# Substitutions in a minibinder against a metal-sulfur cluster biosynthetic enzyme

The target is a metal-sulfur cluster biosynthetic enzyme from Bacteroidota, or possibly one domain of it.

Target sequence: MDPILKEQIEDTIASVMHPAIDLSLTTLGMVKKVVITDDTVEVIFAFPFANIPIANQLIDSVRIPVTNLGAKFSYEVVIMTEEERQRFLQLEASAWKGNQG

Starting binder: QKRKEEEFEFHLRQLKWFSEDKIEQVARGELSPEELLELIEAFIKQFLKVVKKQPPEQRREARRMLRRILRKLRRFLRKQ

The two are predicted to dock like this:
Amino acid sequence: MDPILKEQIEDTIASVMHPAIDLSLTTLGMVKKVVITDDTVEVIFAFPFANIPIANQLIDSVRIPVTNLGAKFSYEVVIMTEEERQRFLQLEASAWKGNQG
Amino acid sequence: QKRKEEEFEFHLRQLKWFSEDKIEQVARGELSPEELLELIEAFIKQFLKVVKKQPPEQRREARRMLRRILRKLRRFLRKQ
Repeated sequence: MDPILKEQIEDTIASVMHPAIDLSLTTLGMVKKVVITDDTVEVIFAFPFANIPIANQLIDSVRIPVTNLGAKFSYEVVIMTEEERQRFLQLEASAWKGNQG
Repeated sequence: QKRKEEEFEFHLRQLKWFSEDKIEQVARGELSPEELLELIEAFIKQFLKVVKKQPPEQRREARRMLRRILRKLRRFLRKQ
């Protein structure tokens, strides 16, 4: 992949914010790993629990800008370890914006 | 156990936030009332999967929350 496009994709993914938490998906640990090959971006998402209701919304918030930049998109979902989950819950509590409107 | 309680509280927070967020999007003209109903229905279906695993007290709390959300939704849609 073009190094300039690769950097743009990485920056774009890193900038995606959670809709209810005032932190990026990357800071929350919800984007766990990004693997970029010649024409494909693979993202490993990590969620604190199985079957979270906004999983598709979170995945699409990364997929849409990546595909708009011209890359193919694939993903995998894993469940956070207990340490990752506790860090996520602490960050969520500190930056939760849902109650503020 | 503790993890089931954390999971339930997580999903409860998400349900509260989601309902308010989508209502606001309709109010701003960014979402149609029909789309709002579809999204809320899908969210409730996923939420109920978590509720089924919970003790009776938490199931009662979940039902109370859903009733409040549906009442707020009905009031909002009548004003549209």

All structures and outcomes here are computed predictions, and none rests on a binding measurement.

## Step 1: Q46V

Q: How does Q46V, in the binder's second helix, compare with the starting design?

A: It scores about level, so the starting design remains the baseline. Glutamine only grazes target N51, whereas valine rests against it. This closer contact alone brings no evident benefit.

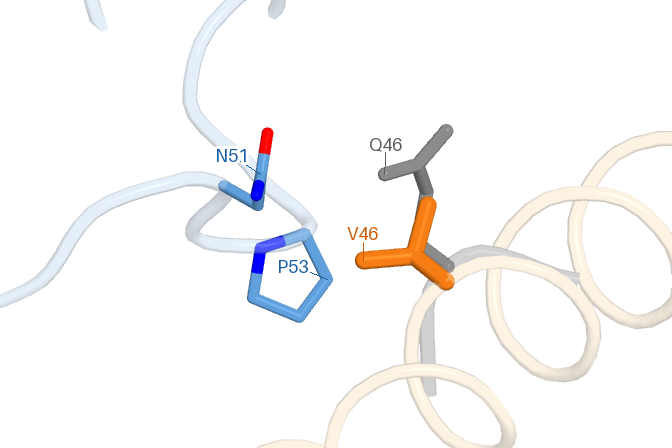
Q46V near target N51 and P53, with the old side chain gray, the new one orange and target residues blue. Here and below, any dashes link polar atoms that lie close in one sampled model; only those that persist from model to model count as bonds in the text.

## Step 2: H11M, R13W and W17A

Q: What happens when the binder's first helix takes H11M, R13W and W17A together?

A: The variant scores far below the baseline and is dropped. Originally, binder H11 lies against target P53, R13 forms a salt bridge with target E92, and W17 covers target P19, A20, I54, W96 and G98. Afterward, no reliable pose emerges. Losing tryptophan's broad surface is a plausible cause, but the three effects cannot be separated.

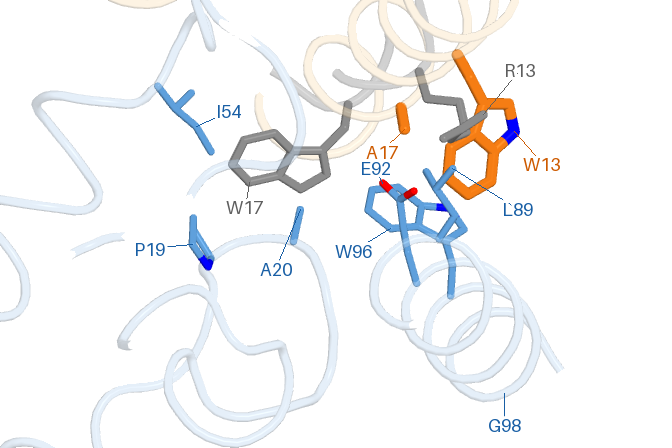
W17A and R13W near target P19, A20, I54, E92 and W96.

## Step 3: R13K, Q14L and Q46V

Q: How does the binder fare with R13K and Q14L in helix 1, plus Q46V?

A: It ranks higher and becomes the baseline. Position 13 trades its salt bridge with target E92 for packing against target W96. Leucine settles onto target I54, which glutamine only brushed, and binder V46 now meets target P53. Better nonpolar coverage may explain the gain, though no single substitution can claim it.

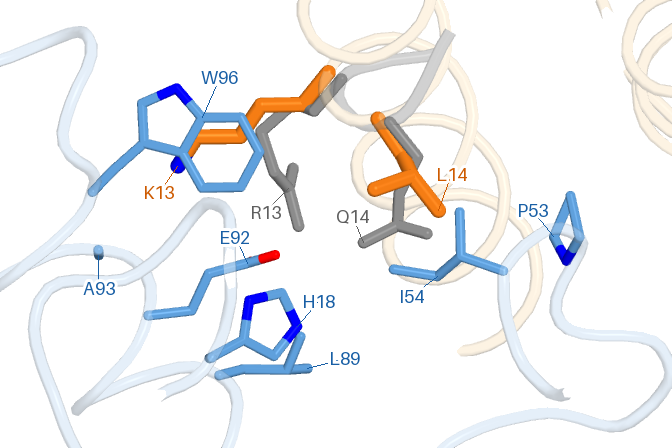
R13K and Q14L near target P53, I54, E92 and W96.

## Step 4: E6W

Q: What does E6W do near the start of helix 1?

A: It is predicted to diminish binding and is discarded. Although close to the like-charged target E82, glutamate hydrogen-bonds to target Q86 and leans on L89. Tryptophan only skims target F49 and L89, the pose shifts, and binder R3 stops packing against target R85. The ring probably fits this polar edge poorly.

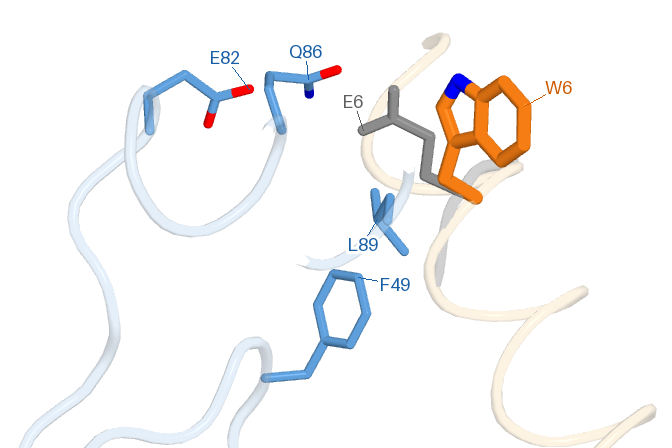
E6W near target F49, E82, Q86 and L89.

## Step 5: R3K

Q: How does R3K, near the binder's N-terminus, affect the ranking?

A: The ranking hardly moves, and arginine stays. Lysine loses the salt bridge with target E82 but still lies against target R85, positive charge beside positive charge. Elsewhere, binder K13 pairs with target E92. The lost bridge seems dispensable, or else the new one compensates.

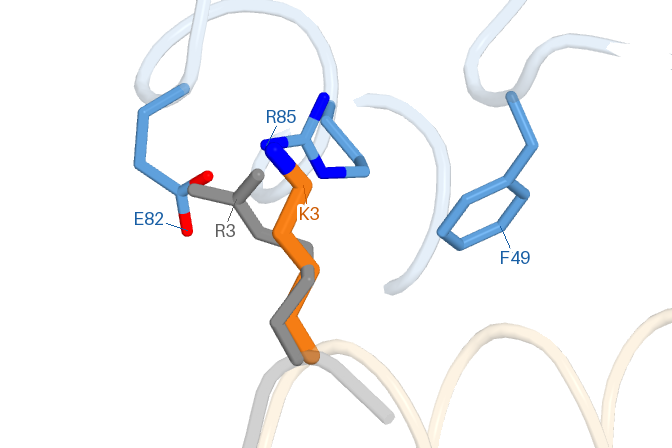
R3K near target F49, E82 and R85.

## Step 6: K13L, L14F and V46W

Q: What follows from combining K13L, L14F and V46W across the two helices?

A: The result is far inferior by the score, and none is kept. The original side chains contact target W96, I54 and P53, respectively, while the variant has no dependable placement. Larger rings may crowd the interface, and leucine cannot pair with target E92, but the cause remains unresolved.

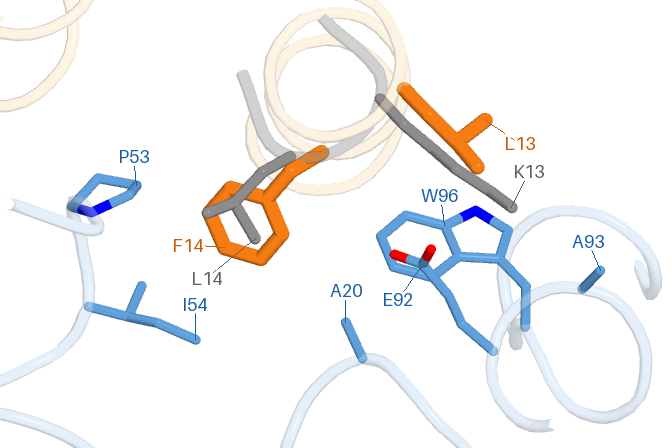
L14F and K13L near target P53, I54, E92 and W96.

## Step 7: H11A

Q: What is the effect of H11A in helix 1?

A: The modelled interaction gets stronger, making this the new baseline. Histidine presses against target P53, which alanine scarcely reaches. Meanwhile, binder E6 meets target F49, E7 gains a hydrogen bond to target N51, and K13 bridges to target E92, although F10 leaves target P48. Removing the ring may let the helix seat more comfortably.

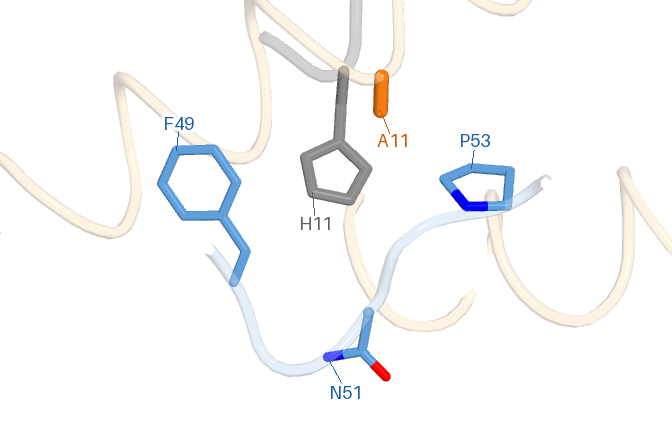
H11A near target F49, N51 and P53.

## Step 8: V50H

Q: How does the design respond to V50H in helix 2?

A: It ranks much lower, so valine remains. Both side chains lie against target N51, and histidine adds a hydrogen bond to its backbone. Binder E6 gains a salt bridge with target R85, but E7 loses its hydrogen bond to the N51 side chain. Histidine may disturb a polar arrangement worth more than the bonds gained.

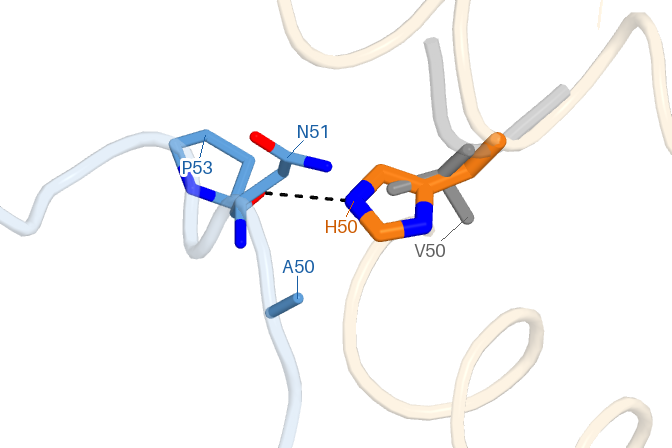
V50H near target A50, N51 and P53.

## Step 9: A11N

Q: Where does A11N, in helix 1, leave the design?

A: It scores roughly the same, and alanine is retained. Asparagine restores packing against target P53 and hydrogen-bonds to the backbone of target N51, while binder F10 loses touch with target I52. The position apparently accepts a compact side chain, polar or not.

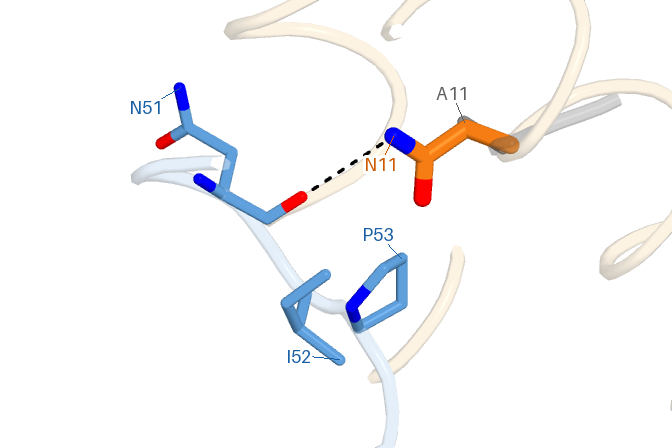
A11N near target N51, I52 and P53.

## Step 10: F10W

Q: What comes of exchanging aromatic rings with F10W in helix 1?

A: The variant scores below the baseline and is set aside. Both rings contact target F49, I52 and F88, and tryptophan hydrogen-bonds to target E92 where phenylalanine simply packs. Binder E6 gives up target Q86 and L89 for a salt bridge with R85, and binder L14 reaches target P53. The larger ring may nudge its neighbors into a less favorable fit.

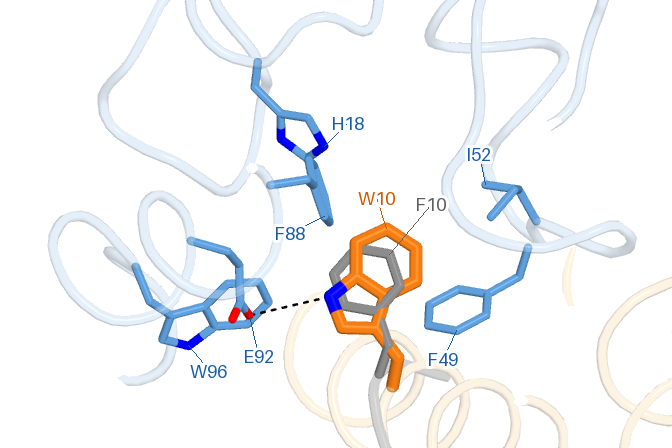
F10W near target F49, I52, F88 and E92.

## Step 11: E7I

Q: What does E7I in helix 1 do to the prediction?

A: The modelled interaction gets much weaker, and glutamate is kept. It rests on target F49 and hydrogen-bonds to the backbone and side chain of target N51. With isoleucine, no trustworthy pose is found. A hydrocarbon side chain cannot make those bonds, which suggests that they help hold the binder in register.

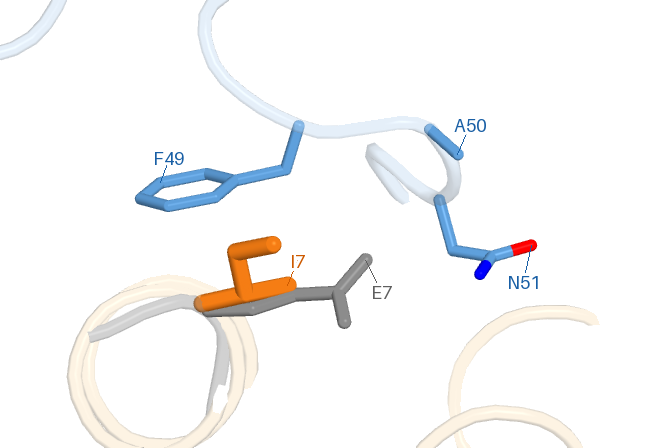
E7I laid onto the baseline pose, near target F49, A50 and N51.

## Step 12: K49A

Q: How does K49A in helix 2 compare with the baseline?

A: The two are about equal by the score, so lysine stays. Either residue makes only glancing contact with target N51, and this peripheral position seems to contribute little.

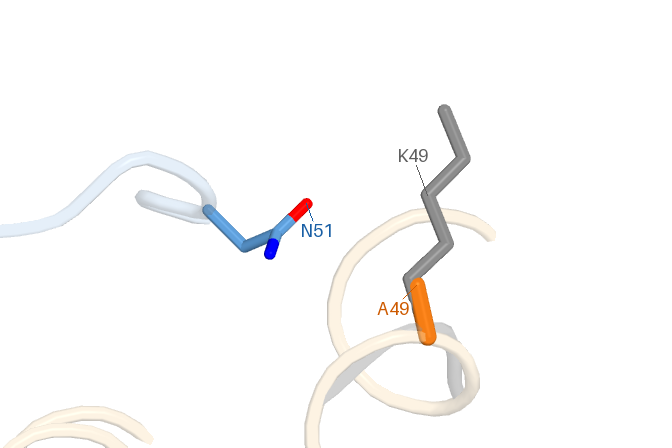
K49A near target N51.

## Step 13: F47R

Q: What is the outcome of F47R in helix 2?

A: It is predicted to diminish binding sharply and is rejected. Phenylalanine only brushes target P53, yet the arginine variant has no reliable pose. That slight contact does not explain the loss. The ring may instead support the binder's own fold, or a charge may be unwelcome beside this nonpolar loop.

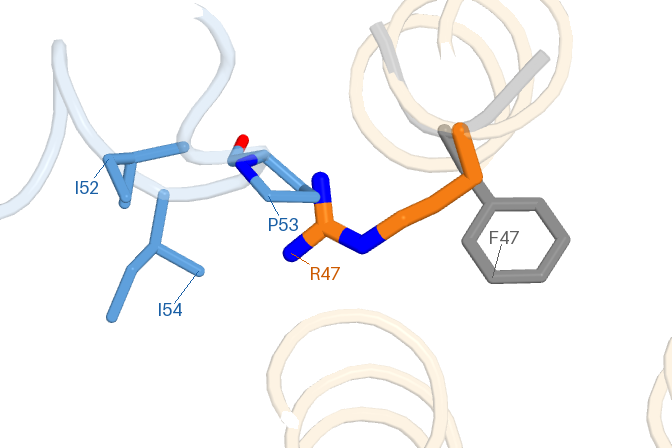
F47R laid onto the baseline pose, near target I52, P53 and I54.

## Step 14: K13E

Q: What results from the charge reversal K13E in helix 1?

A: The design ranks far lower, leaving the baseline unchanged. Lysine pairs with target E92 and lays its chain against target W96, whereas the glutamate variant cannot be placed with confidence. Repulsion from E92 is a likely cause, since arginine and lysine can each bridge to it.

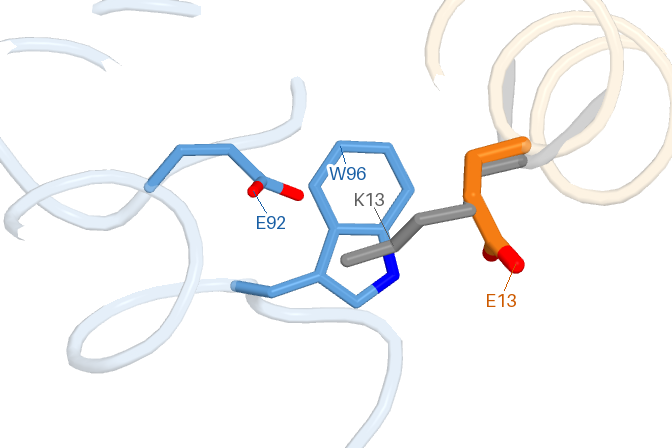
K13E laid onto the baseline pose, near target E92 and W96.

## Step 15: K22M, F47M and K53G

Q: How do K22M in helix 1 and F47M and K53G in helix 2 perform together?

A: The combination is inferior by the score and is not adopted. The original residues graze target Q57, P53 and N51, respectively, and their replacements hold no lasting target contact. Binder E7, K13 and L14 gain some packing, but E6 loses its hydrogen bond to target Q86. That loss or a loosened binder fold could be responsible, and no one substitution can be blamed.

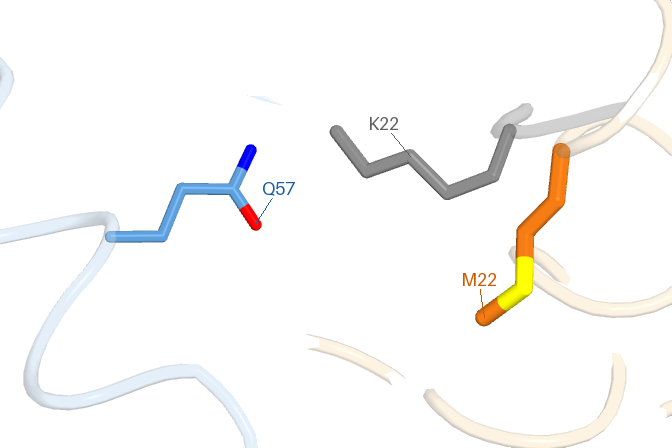
K22M near target Q57.

## Step 16: R3V

Q: What does R3V do near the binder's N-terminus?

A: It is predicted to boost binding and is carried forward. Valine keeps arginine's packing against target F49 and R85, while shedding both the salt bridge with target E82 and the like charge beside R85. Binder F10 also loses contact with target I52. Since lysine keeps that charge and brings no gain, relief of repulsion is a reasonable inference.

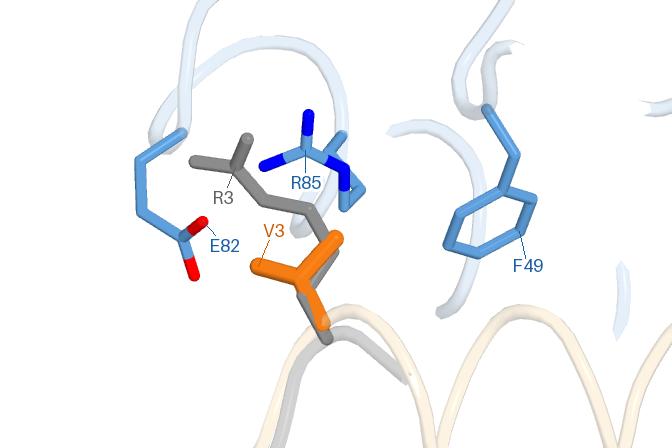
R3V near target F49, E82 and R85.

## The final design

The best design carries R3V, H11A, R13K, Q14L and Q46V. It scores far above the starting binder, and its interface is predicted with confidence.

Final sequence: QKVKEEEFEFALKLLKWFSEDKIEQVARGELSPEELLELIEAFIKVFLKVVKKQPPEQRREARRMLRRILRKLRRFLRKQ

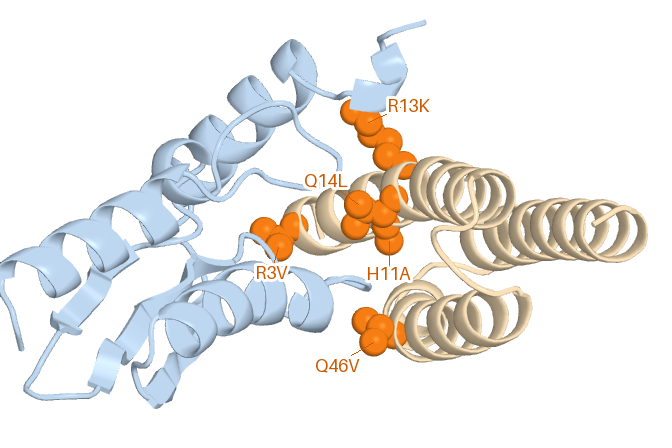
The whole final complex, with the target pale blue, the binder pale orange and side chains that differ from the start as orange spheres.

## What this target wants from a binder

The predictions favor nonpolar coverage from both helices. Binder F10 sits against target F49, F88 and E92, and W17 against target P19, A20 and W96. Binder L14, F18 and F43 gather around target I54, while V46 and V50 cover target N51, with V46 also reaching P53. Several of these roles rest on modelled contacts without a separate substitution to test them.

Among polar residues, the predictions favor binder E7 bonded to target N51, E6 bonded to target Q86, and a positive side chain at binder position 13 facing target E92. They prefer a compact residue at binder position 11 and a small, uncharged one at position 3, beside target R85.

They disfavor tryptophan at binder positions 6 and 10, isoleucine at 7, glutamate at 13, histidine at 50, and arginine in place of F47. An added hydrogen bond does not by itself raise predicted affinity, particularly when it comes at the expense of the existing bonds to target N51 or Q86.